Biochemist: The target is RNA 2',3'-cyclic phosphodiesterase: MRCFIAVDIPERVKKEVMRATERARRSHRDLKWVEEENLHITLKFLGEVEKEKIEKVKRVLDMITRAEAPFNLTTSDFGTFPKRGALRVFWLGIEGDLEEIKRLQERIDRELLKIGFDKEDREFTPHLTLARAKRYSRERVSLEDLDLDSVSGRSFRINEVILYESILRPEGPLYRKISVFKLRGR

The starting nanobody, numbered sequentially rather than by antibody convention, is: QVQLQESGGGLVQAGDSLRLSCTTSGSTFSRLILGWFRQAPGEEREFGASIKRLGGTDYADSVKGRFTISRDNAKNTVYLQMNSLKAEDTAVYYCAADDVPFVVPGDDYYYWGQGTQVTVSS

A model of the two together, with the target as the first chain:
């Protein structure tokens, strides 16, 4: 099964993000918008994971989360890749306990290397993906074209790490929780 | 912009081998994450294999052990070596690439080739 590790954001923050992007979502339907229920912060994409290896991943995540304390994040500014011109990825930046979430991500990456997963070769910058451009879209959209309300400065607590299955469907991905791991450290 | 051109498809017999190639242009190849996907008639496109910028590989269970993805950065080319082909491997095979410099959710690739037909007869 195809898996990834993430932290969720609370329903109230998801609703605020949806409200802040409502007009942009209506005006730019050629973008592939992330559904409200699918909003999350990815820590690591695992790719194809065998059933036996899933149990090893669960044990690693349980070990890590028993030692890591809950932490606080805050929404930041919108951004895009590329930074200028037609966007390919549109996101909401994340601030707050950045050293905590980076340490959590690094520990996950390091411990999973020990059980046969590749080390992440991309920079980890906490962010909330909101939309991606479609390859065949006739509309070229820049950040400046998006009619957005501010949603920066919304603080929330991270209490859990989640192991997700990603199921590809014609109408878009379905994310199913395989396991939830509470942060229990002090 | 990245452009992808597949080649090497065709008609083969069950048990044969076939190598697909995908040549890129328009961007720095070494920054690309590359993959092969396939779509049989009437079915959804499915993940086959991927290769990260530093050479880490990932395979769908249905092809693991039979297919090998590789990259040649000097030739701007990604390969899919397909061994022990079966009738159920019959599909259009698509090359895909992405150069986003940070982790994004899912298997969503931005650049796609036109596809190459592979037909395996028994």

Where does it sit?

Structural biologist: Its CDR3 lies across target strands bearing F45, F81, V89 and H127, among the basic R2, R88 and R132. CDR2 reaches toward target E48 and D121. All structures and outcomes here are computed, not measured.

Biochemist: Take binder edits K52R, F102W and V103D. K52 grazes target D118 and D121, F102 rests on F81, V89, W91 and H127, and V103 meets T42, E120, R122 and H127. Does the variant at least match the start?

Structural biologist: No, it is predicted to fall short, with no reliable pose. Extra bulk or a charge near E120 might be responsible.

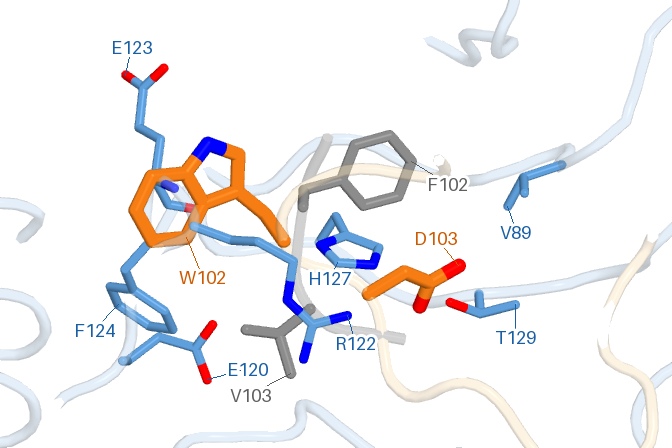
F102W and V103D overlaid on the parent's pose near target V89, E120 and H127, with old side chains gray, new ones orange and target residues blue. Dashes in these pictures mark polar contacts in a single prediction; a bond that most other predictions lack is treated as absent in the text.

Biochemist: Binder D107 salt-bridges target R2 and touches F45. With D107T, does binding go down?

Structural biologist: Yes, predicted binding drops, and the pose is uncertain. Threonine lacks the charge that probably holds R2.

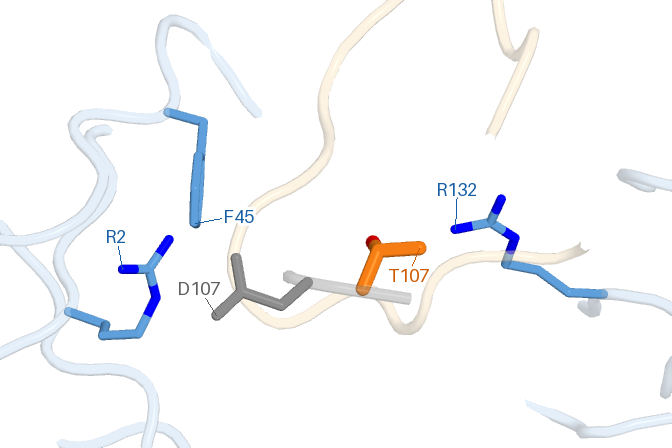
D107T overlaid on the parent's pose, near target R2 and F45.

Biochemist: Binder D58 also pairs with R2, touches G47 and hydrogen-bonds to E48's backbone. Verdict on D58T?

Structural biologist: Detrimental in the prediction, with no settled pose. R2 seems to favor both acidic partners.

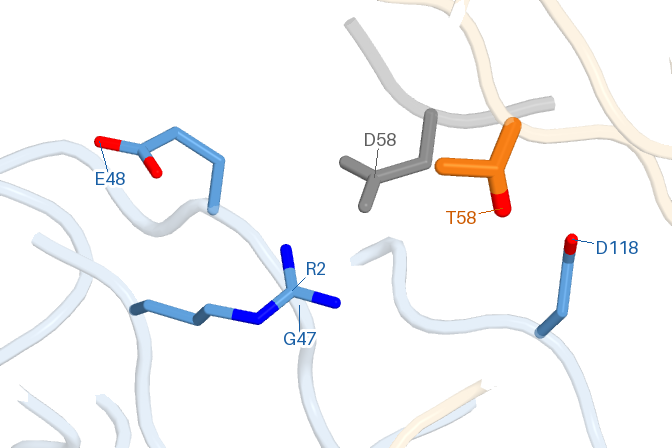
D58T with target R2, G47 and E48.

Biochemist: Binder R53 pairs with target D121 and touches R122. Would R53F, plus D107S at the R2 contact, hold more firmly?

Structural biologist: No, less firmly, as modelled. No clear pose emerges, though losing D107's charge could suffice.

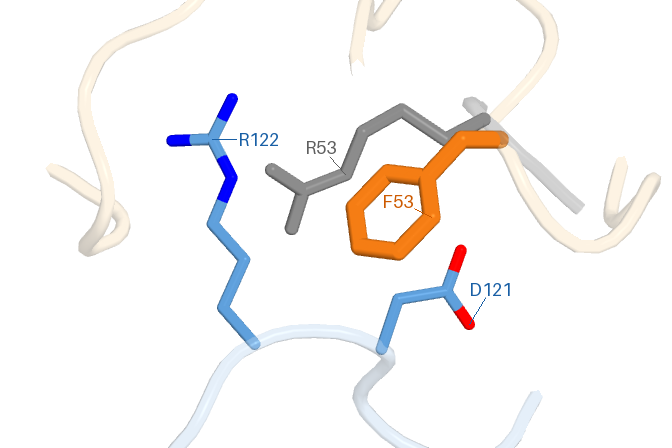
R53F with target D121 and R122.

Biochemist: Does V103S, beside target T42, E120 and R122, improve affinity?

Structural biologist: No, predicted affinity drops and the placement is unresolved. Serine probably offers too little nonpolar surface.

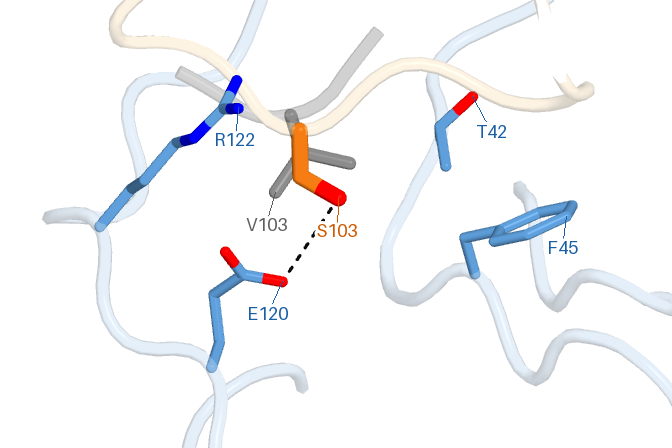
V103S with target T42, E120 and R122.

Biochemist: Now V103Q and D107F at those same contacts, with Y110A, whose tyrosine lies against target R88, A133 and R135. Does that equal the parent?

Structural biologist: No, it is computed to fall short, without a dependable pose. Added polarity, a lost charge and a lost ring could each contribute.

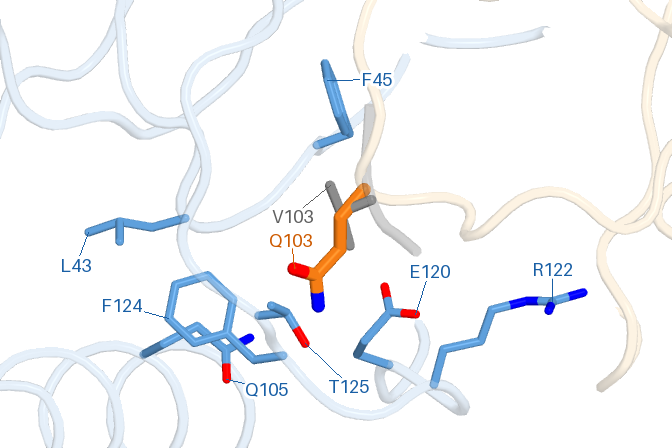
V103Q with target L43, E120 and F124.

Biochemist: Binder D99 pairs with target R88, while D108 pairs with K32 and contacts R132. Do D99V and D108G lower binding?

Structural biologist: Yes, predicted binding falls sharply. The pose is uncertain, but removing two acids facing basic residues is a plausible cause.

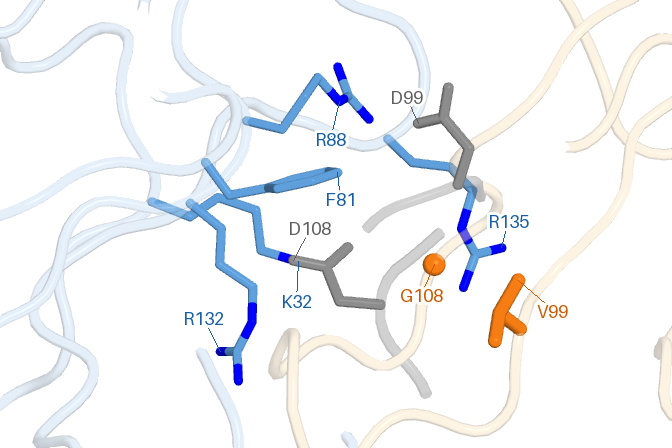
D99V and D108G with target K32, R88 and R132.

Biochemist: Binder T57 brushes target D118, and F102 occupies the F81 and V89 patch. Verdict on T57S with F102E?

Structural biologist: Detrimental, by prediction, with no trustworthy pose. Glutamate probably suits that hydrophobic patch poorly, though it isn't tested alone.

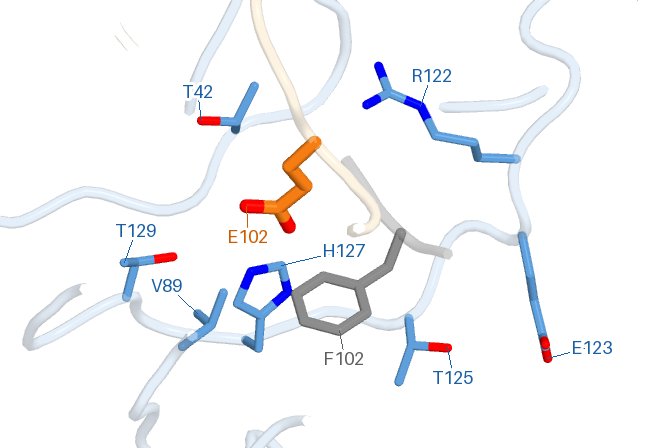
F102E overlaid on the parent's pose, near target V89 and H127.

Biochemist: Binder G56 only skims D118. Would G56L grip more firmly?

Structural biologist: No, the modelled grip weakens and the pose is unclear. The contacts don't explain why.

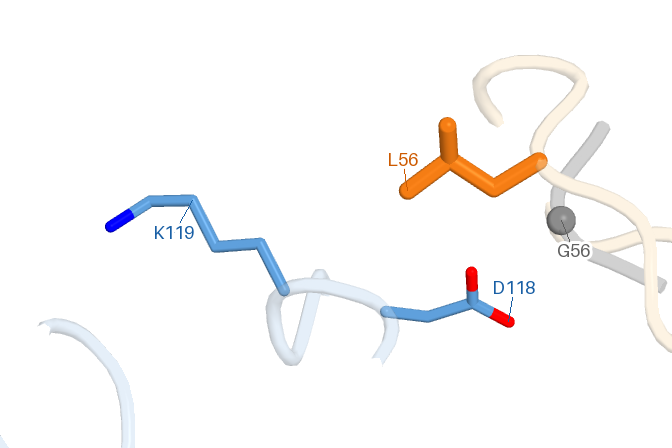
G56L with target D118 and K119.

Biochemist: Do D58S, F102L and D108H, facing target R2, F81 and K32 respectively, improve affinity?

Structural biologist: No, expected affinity drops, with no convincing pose. Two acids and a ring go together, so the cause is ambiguous.

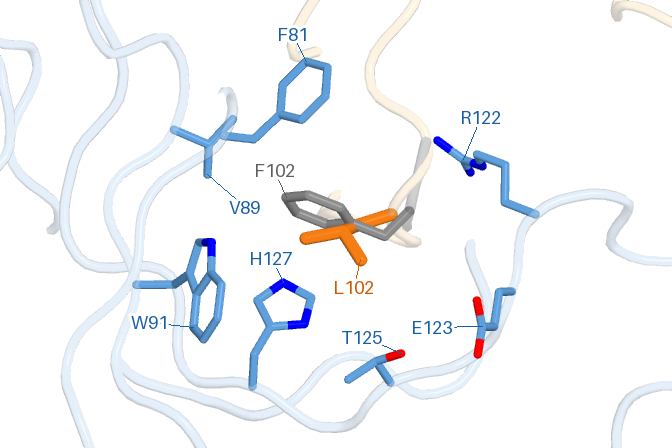
F102L with target F81, V89 and H127.

Biochemist: Binder P105 sits against target H40 and T129. Does P105D match the parent?

Structural biologist: Yes, and surpasses it in the prediction, becoming the new parent. D105 hydrogen-bonds to target Y175 and makes a backbone hydrogen bond with R132, although D107 loses its packing on R2. A small acid plausibly suits this polar spot beside an arginine.

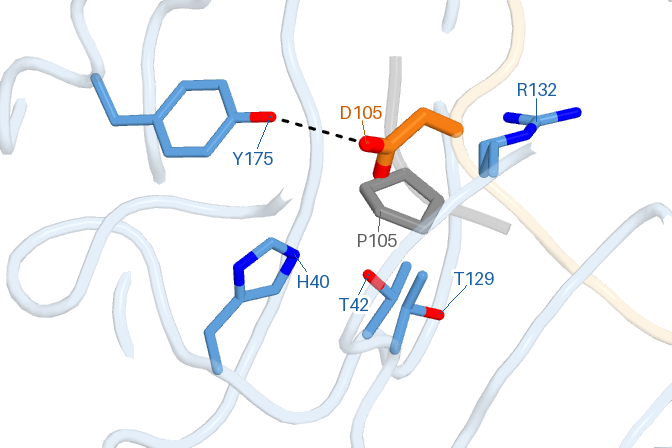
P105D with target H40, R132 and Y175.

Biochemist: Binder Y59 grazes target E48, and D105 has those hydrogen bonds. With Y59W and D105E, does binding go down?

Structural biologist: Yes, computed binding drops. W59 still only grazes E48. E105 touches F4 and H40 and hydrogen-bonds to T42, giving up the Y175 and R132 bonds. Glutamate may be too long, though it isn't isolated.

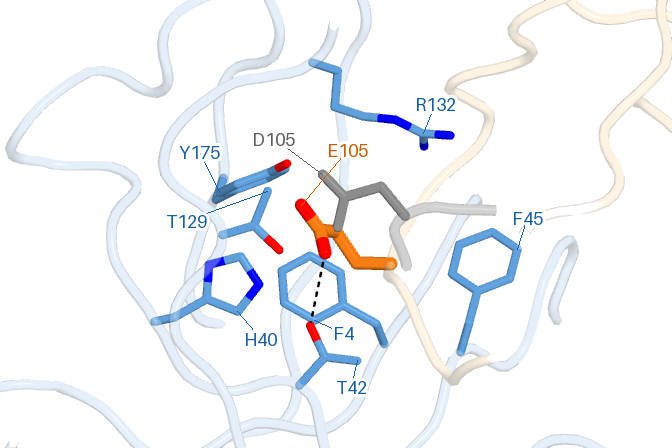
D105E with target F4, H40, T42 and Y175.

Biochemist: Binder R31 has no lasting contact, V103 now meets target E120 and H127, and Y110 touches R88, A133 and R135. Verdict on R31S, V103I and Y110F?

Structural biologist: Beneficial, as predicted, and all three carry forward. S31 stays clear, and F110 keeps R88 and A133. I103 contacts T42, E120, R122, E123 and F124, bonding backbone to backbone with E123. It may fill the space better, but the credit is shared.

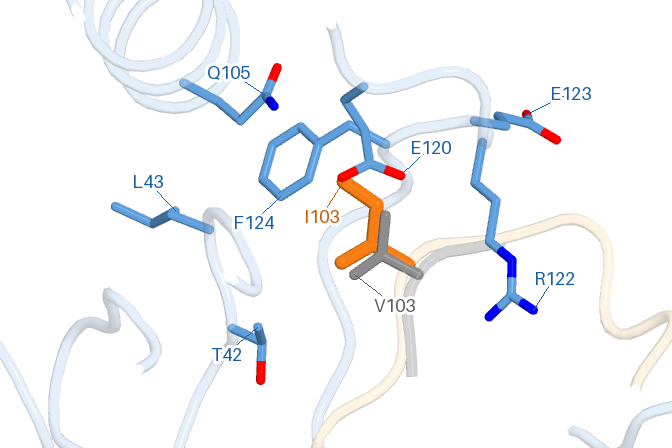
V103I with target T42, E120, E123 and F124.

Biochemist: Binder R53 salt-bridges and hydrogen-bonds to target D121, while F102 covers F81, V89, W91 and H127. Would R53L with F102L hold more firmly?

Structural biologist: No, less firmly in the model. L53 stays against D121 without the salt bridge. L102 leaves F81 and V89, and I103 loses its E123 bond, suggesting that the loop shifts.

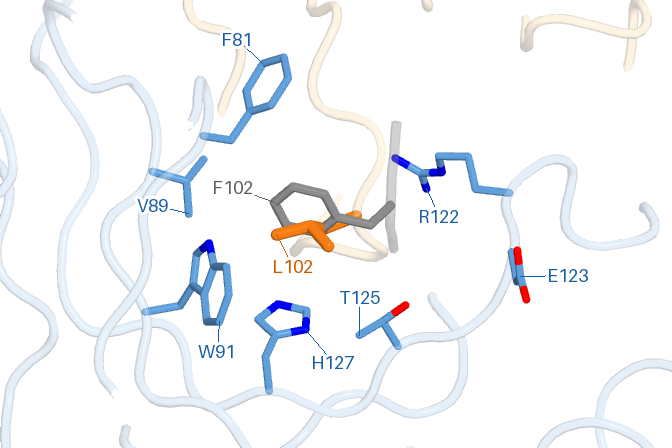
F102L with target F81, V89, W91 and H127.

Biochemist: Take R53P at that D121 contact, with G106S, where glycine just brushes target F45. Does affinity improve?

Structural biologist: Yes, predicted affinity rises greatly, and this becomes the parent. P53 makes no persistent contact, so R53's salt bridge is dispensable here. S106 touches target P173, binder K52 pairs with D118, and I103 gains L43 and K44 while leaving R122. Both edits restrict the backbone and may steady the loops, but neither is isolated.

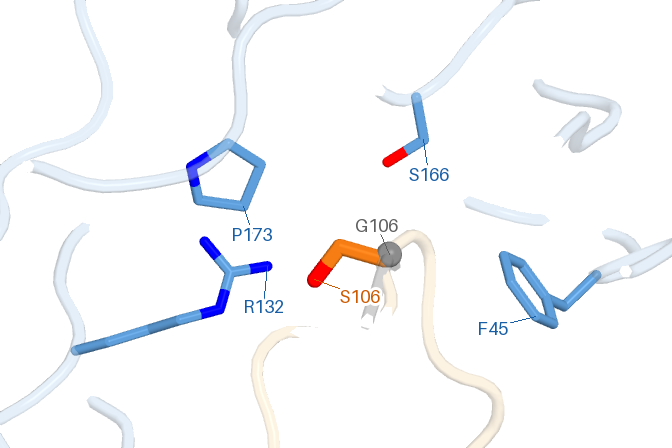
G106S with target F45, S166 and P173.

Biochemist: Binder F102 now rests on target F81, V89 and H127. Does F102L alone keep up with the parent?

Structural biologist: No, it is predicted to fall far short. L102 keeps H127, touches W91 and makes a backbone hydrogen bond with R122, but leaves F81 and V89. I103 also loses L43 and K44. The ring apparently spans this patch and positions its neighbor.

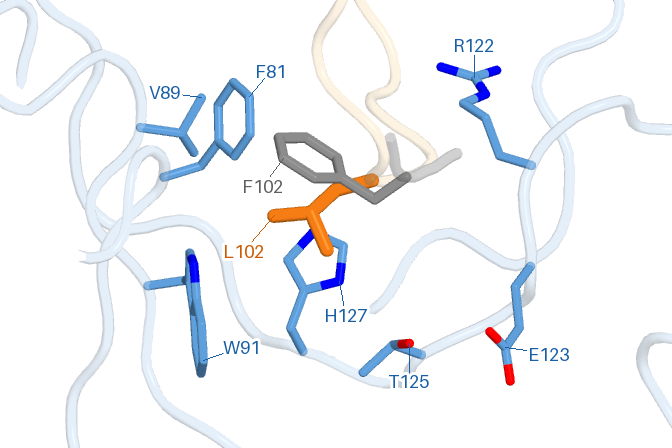
F102L with target F81, V89, R122 and H127.

Biochemist: Which design is best overall?

Structural biologist: The one carrying R31S, R53P, V103I, P105D, G106S and Y110F. It is predicted to bind far better than the start, with a confidently modelled interface: QVQLQESGGGLVQAGDSLRLSCTTSGSTFSSLILGWFRQAPGEEREFGASIKPLGGTDYADSVKGRFTISRDNAKNTVYLQMNSLKAEDTAVYYCAADDVPFIVDSDDYFYWGQGTQVTVSS

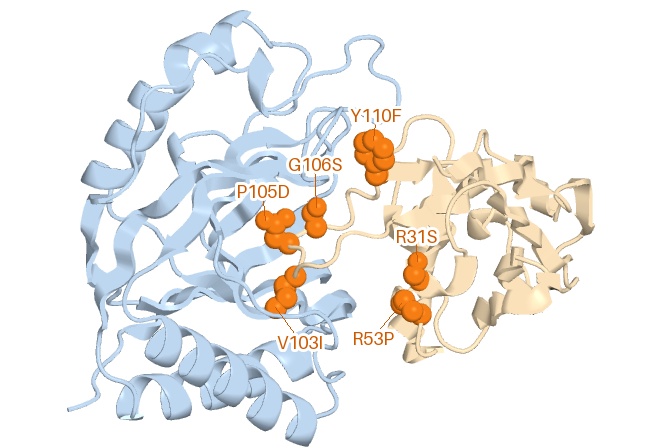
The final complex, with the target pale blue, the binder pale orange and side chains differing from the start as orange spheres.

Biochemist: What does this target want from a binder?

Structural biologist: The predictions favor a hydrophobic CDR3 center surrounded by acids. Keep binder F102 on target F81, V89 and H127, and a branched nonpolar residue like I103 against L43 and F124. Binder D105 suits target H40, R132 and Y175, while D58 and D107 pair with R2. Grouped edits also support binder D99 facing R88, D108 facing K32, a ring at 110, and P53 together with S106.

The predictions disfavor leucine at binder positions 56 and 102, serine at 103, and removing either acid from target R2. Less certainly, avoid tryptophan or glutamate at 102, other polar residues at 103, and a longer acid at 105.